The target was a TonB C-terminal domain-containing protein from an unclassified Sphingopyxis.

Target sequence: MKSGAILMAGMLALMATPGAAQSLAQAPVPKGIPNTWIDIMGAPQEMQDRLIGQRRDIRFTLAVGATGRPTGCTHNGSDALGRDVGALTCEQAMRRARFTPAADAAGNPVAGQWSGRAVWCYGDSCLHR

Starting nanobody, numbered sequentially along its chain: QVQLQESGGGLVQAGGSLRLSCAASGSTSSINAMDWDRQAPGKQRELVATITKGGSTKYADSVKGRFTISRDNAKNTVYLQMNSLKPEDTAVYYCNAIELVSPFLAWYYWGQGTQVTVSS

Predicted structure:
Amino acid sequence: MKSGAILMAGMLALMATPGAAQSLAQAPVPKGIPNTWIDIMGAPQEMQDRLIGQRRDIRFTLAVGATGRPTGCTHNGSDALGRDVGALTCEQAMRRARFTPAADAAGNPVAGQWSGRAVWCYGDSCLHR
Amino acid sequence: QVQLQESGGGLVQAGGSLRLSCAASGSTSSINAMDWDRQAPGKQRELVATITKGGSTKYADSVKGRFTISRDNAKNTVYLQMNSLKPEDTAVYYCNAIELVSPFLAWYYWGQGTQVTVSS
Repeated sequence: MKSGAILMAGMLALMATPGAAQSLAQAPVPKGIPNTWIDIMGAPQEMQDRLIGQRRDIRFTLAVGATGRPTGCTHNGSDALGRDVGALTCEQAMRRARFTPAADAAGNPVAGQWSGRAVWCYGDSCLHR
Repeated sequence: QVQLQESGGGLVQAGGSLRLSCAASGSTSSINAMDWDRQAPGKQRELVATITKGGSTKYADSVKGRFTISRDNAKNTVYLQMNSLKPEDTAVYYCNAIELVSPFLAWYYWGQGTQVTVSS
């Protein structure tokens, strides 16, 4: 299994911040289709060429504010290609992602987290692990 | 867009069997492969088995001959039949779905996991 911080969508995110994390009744829910947030067409041709014969499994986590907008992004890319495609993943997600925000037990919007997993690849490497 | 729900985990004695299920719902027509991963306490997550839309399968060496992945396309459900279970098979088992979004990008969906505990 790939190394690094493993952040999975669908897990109940427990926030480290005081008070609100203990009361979460609803995690952030993406608006629209999250896989449309990330598009290789926004990447330089040089990056596309670097992906031939390569595979990078990018796990990323968005901090989602009470407004439903992302406020931060981290990723697990660790080598040169991984850091570059990880940075691009975060850049595009920060620009495009929108959410119904997390809610506390009373239904008030609060900050939360959401995680995705994008695999940058080409051809057969997309299905082979 | 795609939701995955694992079930079928539990406590079983060594040598026993369990069948895990993973039901997919939502926009499932675009899924190209489904995997089972597992994570034991203190260990990194590892691939257990994969099955493609066309039916091709792959297995981790540690489970070959004991585990079988299969799918029921009518129910959008993937199964993991686990036989001859050993204490080292104890882990949270996760179902994943893989969607090819473009020639250079695949997207993963995953469930919450189901606990399998094998007692000696």

All structures here were computed, and every effect on binding is a prediction drawn from them rather than a measurement.

The first candidate, L100M/L105P, changed two leucines in the binder's CDR3. L100 had rested against target C126 and L127, and L105 against target I38 and W120. Predicted affinity fell sharply relative to the starting design, which remained the reference, and no reliable bound arrangement emerged. Proline may have distorted a stretch whose backbone hydrogen-bonded to a target strand, though its effect could not be separated from the methionine's.

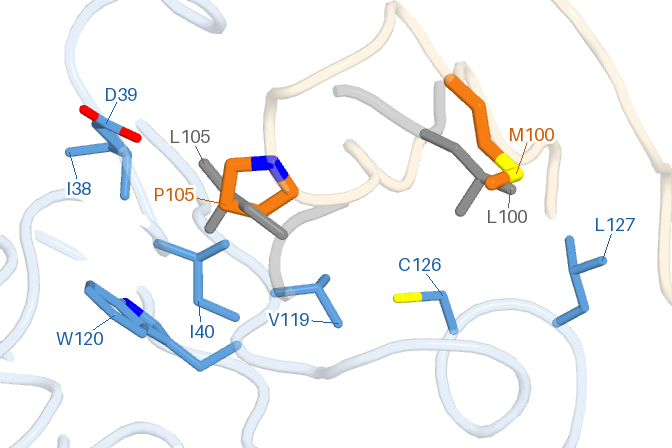
L100M/L105P is shown near target I38, W120, C126 and L127, with old side chains gray, new ones orange and target residues blue. Each close-up shows one of several predicted models, with close polar atoms joined by dashes; the text goes by what most predictions agree on, which may be fewer bonds.

L105I changed only the leucine that touched target I38 and W120. The predicted effect was negative, and leucine stayed. Isoleucine reached the same two residues, so the contacts did not explain the loss.

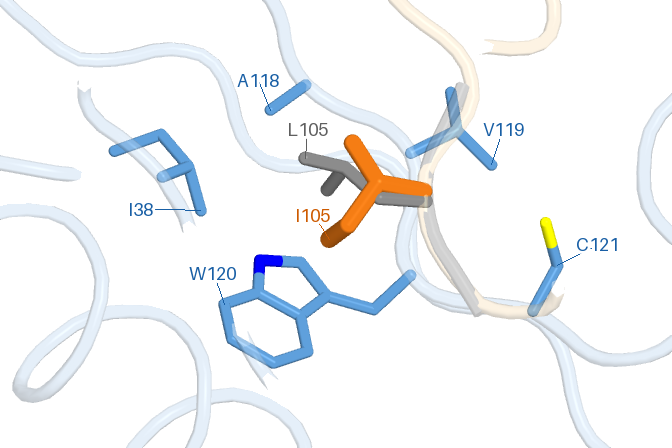
L105I is shown beside target I38, V119 and W120.

In CDR1, N32L replaced an asparagine that only grazed target L127. Predicted affinity rose, and this candidate became the reference. The leucine lay against target C126 and L127, while binder L100 lost those contacts and binder I98 gained one with target V119. A nonpolar side chain plausibly covered this hydrophobic patch better in this design.

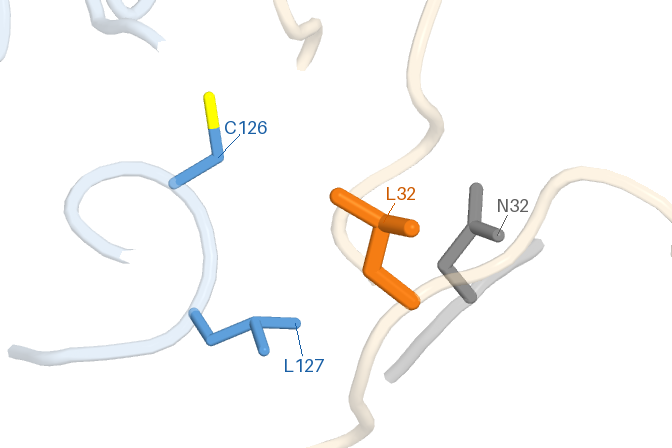
N32L is shown with target C126 and L127.

F104Y/Y109F added a hydroxyl to one CDR3 ring and removed it from another. F104 had sat among target I40, Q48, L51 and Y122, with a backbone hydrogen bond to C121, and binder Y109 had hydrogen-bonded to target N35. The candidate was expected to be a much weaker binder and was dropped. It could not be placed on the target with confidence. A hydroxyl crowded into a largely nonpolar site, the loss of the bond to target N35, or both could have been responsible.

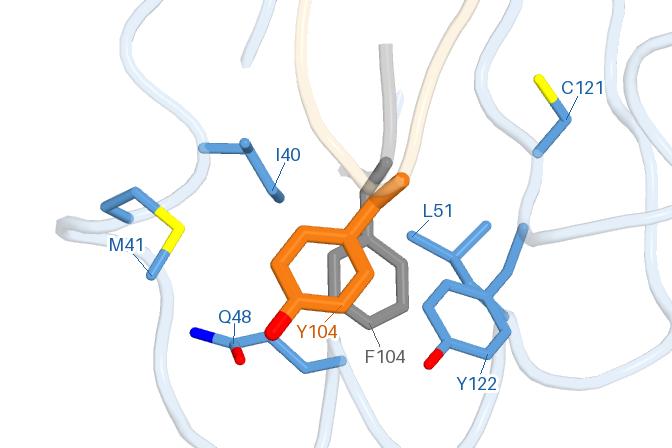
F104Y is overlaid on the earlier design's pose, among target I40, Q48, L51 and Y122.

I98L/A106G altered two CDR3 residues that met target V119, I98 through side-chain contact and A106 through a hydrogen bond between backbones. The predicted effect was positive, and both changes entered the reference. Both interactions survived, and binder W110 gained contact with target G116. Glycine's flexibility or leucine's different branching may have let the loop settle more comfortably along the target strand, but neither was tried alone.

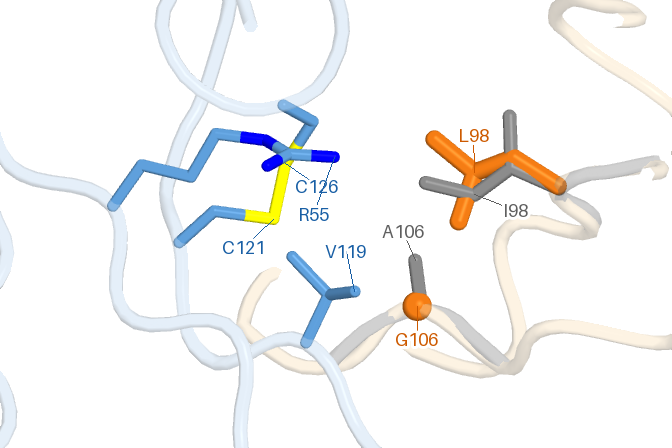
I98L/A106G is shown with target R55, V119 and C121.

L105I was then tried on this new reference, where the leucine still touched target I38 and W120. This time predicted affinity rose, and isoleucine was carried forward. Its partners were again the same as leucine's. Since the identical change had been unfavorable earlier, its value apparently depended on the surrounding sequence. The adjacent G106 may have made room for a side chain branched close to the backbone, although binder positions 32 and 98 had also changed.

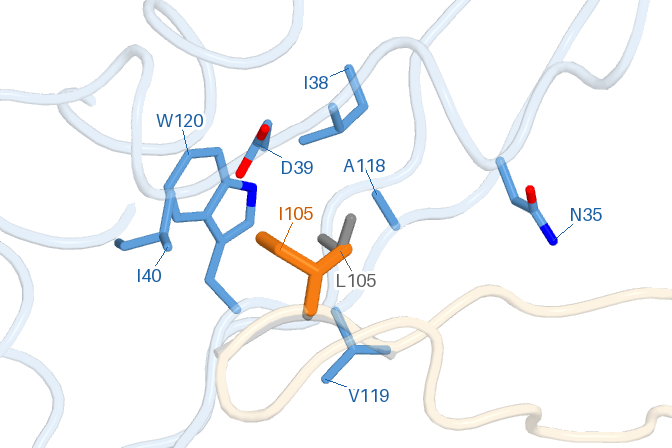
L105I is shown among target I38, D39, I40 and W120.

E99Y/Y108P changed two hydrogen-bonding residues of CDR3. E99 had bonded to target N35. Y108 had bonded to target R55, leaned on R117 and V119, and paired its backbone with that of R117. The predicted effect was strongly negative, leaving the reference as it was, and no dependable complex was obtained. Proline lacks both the aromatic ring and a backbone NH, so it probably suited the strand pairing poorly, though tyrosine at binder position 99 may have contributed.

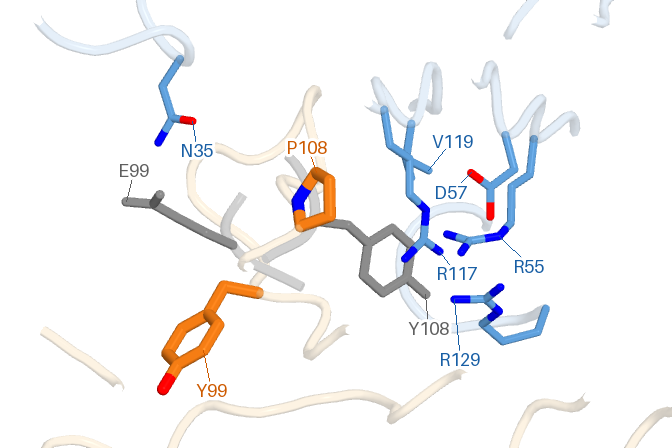
E99Y/Y108P is shown with target N35, R55, R117 and V119.

The next candidate was P103V/Y109L, also in CDR3. P103 had only brushed target C121, Y122, G123 and C126, while Y109 had supplied a hydrogen bond to target N35. Predicted affinity fell steeply, and neither change was kept. Valine made contact with target Y122, but binder L109 found no steady partner and binder L100 lost target C126. The missing hydrogen bond was one plausible cause, and the loss of proline's restraint on the loop was another.

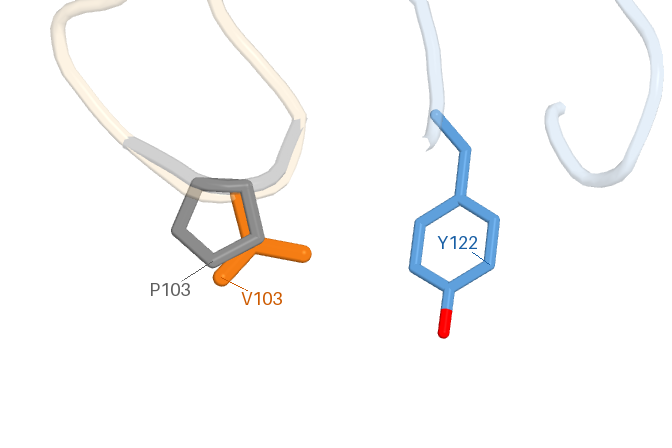
P103V is shown next to target Y122.

I105F put an aromatic ring in place of the isoleucine lying against target I38 and W120. This was expected to be a far weaker binder, so isoleucine remained. Phenylalanine kept both partners and added target A118. Elsewhere, binder W107 gained target W114 and binder L100 lost target C126. The larger side chain may have pushed the loop out of its preferred fit, at a cost the extra contacts did not repay.

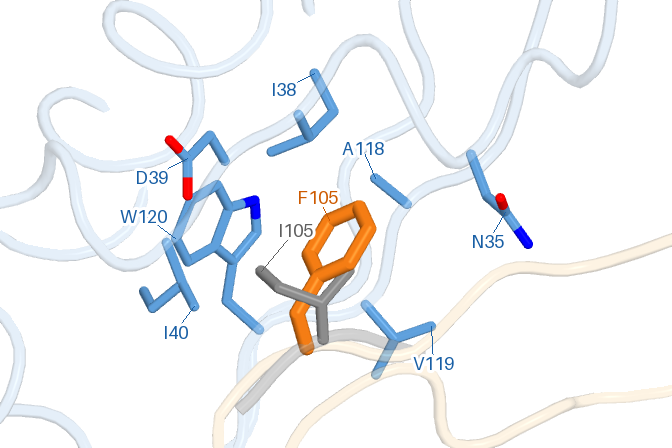
I105F is shown with target I38, A118 and W120.

F104R introduced a positive charge where the binder's phenylalanine had nestled among target I40, Q48, L51 and Y122. A large fall in predicted affinity followed, and the reference stood. Arginine retained the backbone pairing with target C121 and added hydrogen bonds to the backbones of Q48 and C121, but it no longer touched L51. Those bonds probably could not compensate for losing the ring and partly burying a charge among nonpolar side chains.

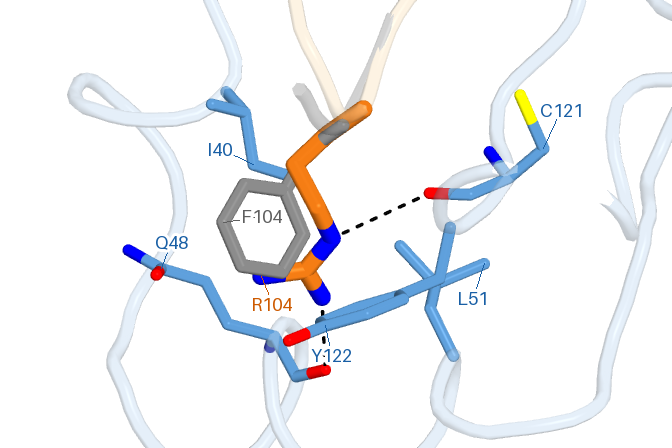
F104R is shown among target I40, Q48, L51, C121 and Y122.

L32N/T57I restored the original CDR1 asparagine, replacing a leucine that by then touched target L127, and changed a CDR2 threonine with no lasting target contact. The predicted effect was positive, and the pair became part of the reference. N32 only skimmed target L127, and binder I57 had no consistent partner either. Binder L100 regained target L127 and binder P103 settled against target Y122, while binder L98 lost target V119. Leucine 32 had helped earlier but may have been dispensable when L100 covered the same patch. An indirect benefit from I57 was also possible, and the pair did not distinguish between these explanations.

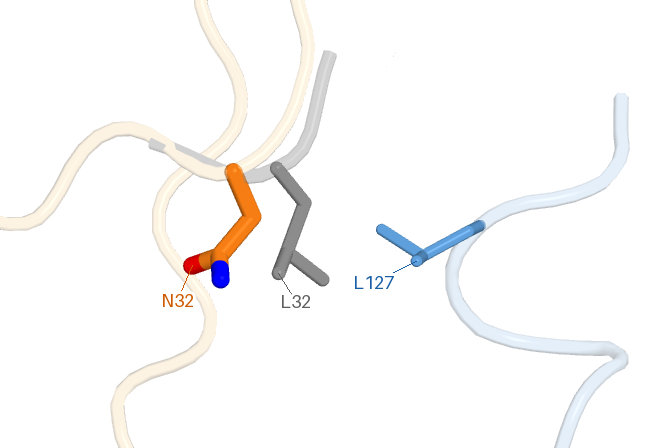
L32N is shown beside target L127.

L100I moved the branch point of the CDR3 side chain covering target C126 and L127. Predicted affinity was essentially unchanged, and the reference kept leucine. Isoleucine held both contacts, although binder I105 lost its contact with target D39. The patch seemed to accept either aliphatic shape at this size.

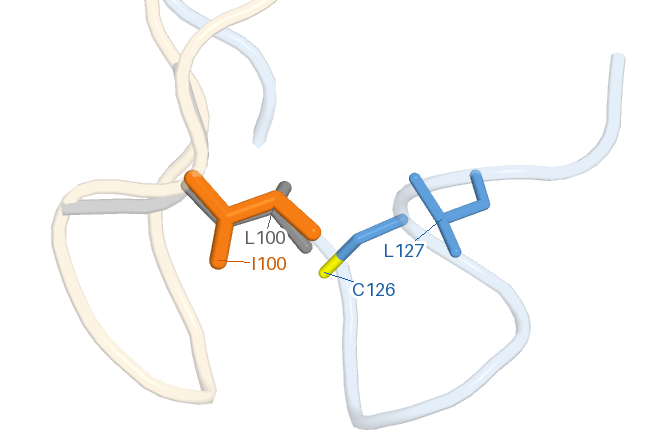
L100I is shown with target C126 and L127.

I105F/Y108E combined the ring at binder position 105 with an acid at 108. In the reference, I105 touched target D39 and W120, while Y108 hydrogen-bonded to target R55 and lay across D57, R117 and V119. The predicted effect was heavily negative, and the candidate was set aside. Glutamate kept the backbone bond to target R117 and formed a salt bridge with R55, but it lost the ring's packing and sat near the like charge of target D57. F105 touched target I38, A118 and W120, and binder W110 lost target S115 and G116. Repulsion and lost packing may have outweighed the salt bridge, but I105F had already been very unfavorable alone, so glutamate's share was uncertain.

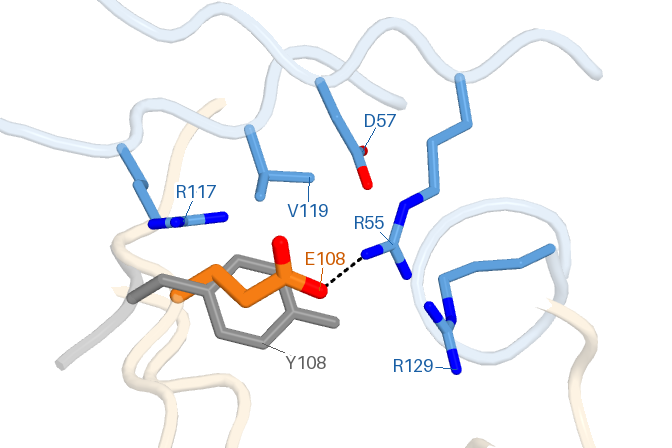
Y108E is shown with target R55, D57, R117 and V119.

Y108F removed just the hydroxyl from the tyrosine that bonded to target R55 and contacted D57, R117 and V119. Predicted affinity fell sharply, and tyrosine was retained. Phenylalanine preserved the backbone bond and side-chain contact with target R117 but lost R55, D57 and V119. The hydroxyl therefore appeared to provide a hydrogen bond and also to hold the ring in position over the strand.

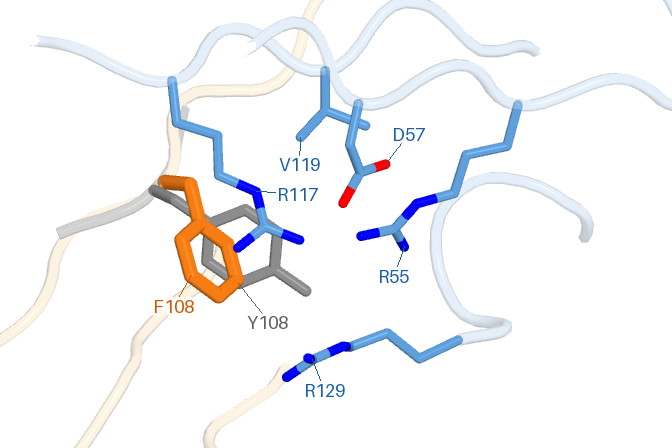
Y108F is shown near target R55, D57, R117 and V119.

P103M exchanged the CDR3 proline resting on target Y122 for a long, flexible side chain. The predicted effect was about neutral, and the change was not adopted. Methionine still touched target Y122 and gained a backbone hydrogen bond with G123, while binder I105 lost target D39. The new bond may have offset the loss of rigidity. Proline thus seemed replaceable, suggesting that the trouble with P103V/Y109L lay in valine's shape or in the loss of Y109.

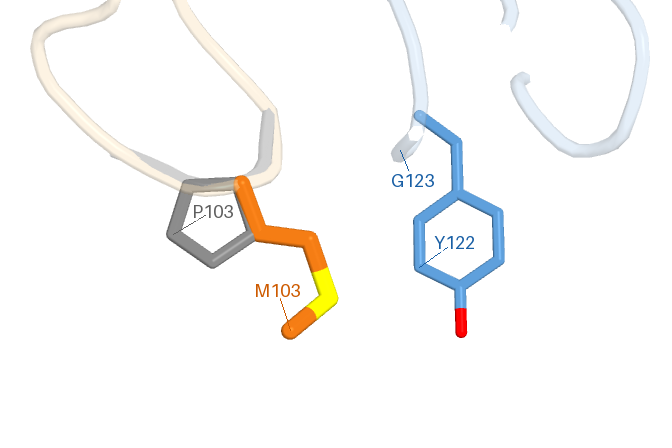
P103M is shown with target Y122 and G123.

D35N/L100F neutralized the CDR1 aspartate that formed a salt bridge with target R129 and enlarged the leucine beside target C126 and L127. The candidate was expected to be a much weaker binder and did not replace the reference. Its position on the target was too uncertain to assign contacts. Either the missing charge pair or a ring too bulky for the patch could have accounted for the result.

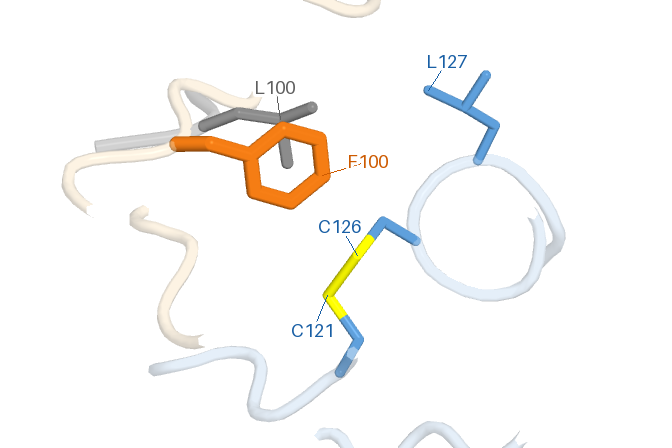
L100F is shown near target C121, C126 and L127.

W107L shrank the CDR3 tryptophan that lay among target P34, N35, I38, F60 and A118. Predicted affinity fell a long way, tryptophan stayed, and the variant yielded no trustworthy bound structure. Leucine was probably too small to span a site that the broad indole ring had filled between the target's helix and strands.

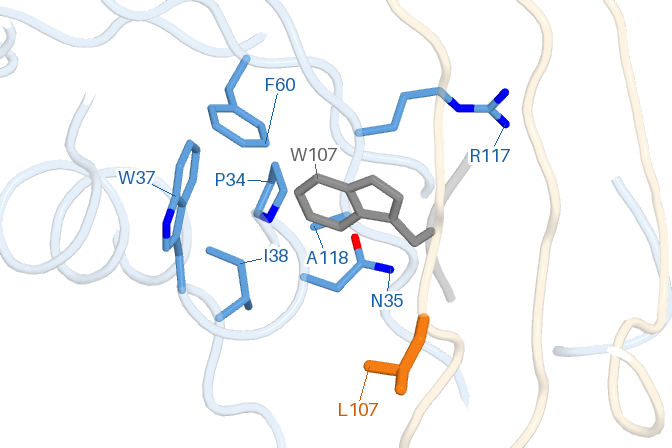
W107L is shown among target P34, N35, I38, F60 and A118.

The best design overall was the reference established by L32N/T57I. It differed from the start by T57I/I98L/L105I/A106G, with position 32 back at asparagine. Its interface was modeled with confidence, and it was expected to be a far stronger binder than the starting nanobody.

Final sequence: QVQLQESGGGLVQAGGSLRLSCAASGSTSSINAMDWDRQAPGKQRELVATITKGGSIKYADSVKGRFTISRDNAKNTVYLQMNSLKPEDTAVYYCNALELVSPFIGWYYWGQGTQVTVSS

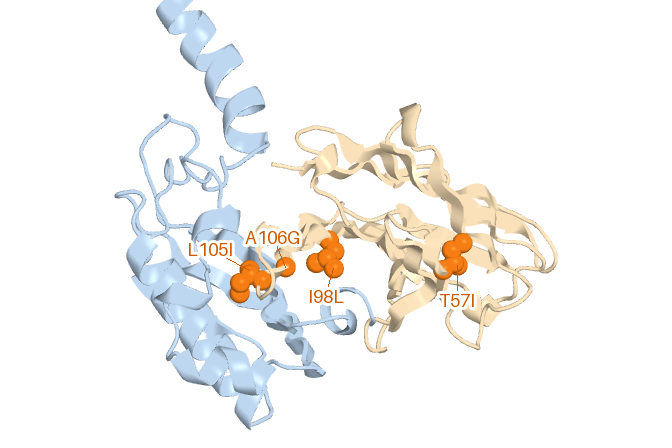
The whole final complex is shown with the target pale blue, the binder pale orange and the side chains of T57I/I98L/L105I/A106G as orange spheres.

The predictions favored a binder whose CDR3 ran alongside the target strand, with the backbones of binder positions 104, 106 and 108 hydrogen-bonded to target C121, V119 and R117. Single changes pointed to three aromatic anchors on that stretch. Position 104 favored a nonpolar ring against target I40, L51 and Y122, position 107 a tryptophan beside target I38 and F60, and position 108 a tyrosine whose hydroxyl could reach target R55. Medium-sized aliphatic side chains suited binder positions 100 and 105. Leucine and isoleucine served about equally at 100, whereas isoleucine was preferred at 105 only in a design that already carried I98L/A106G. Position 103 accepted proline or methionine.

The best design also kept salt bridges from binder D35 and D37 to target R129, and hydrogen bonds from binder E99 and Y109 to target N35, although none was tested in isolation. The predictions disfavored arginine at 104, phenylalanine at 105, leucine at 107 and loss of the hydroxyl at 108. On the weaker evidence of paired changes, they also argued against proline at 105 or 108 and an acid close to target D57. They favored modest adjustments of shape around intact aromatic anchors over changes that added contacts at the expense of the existing fit.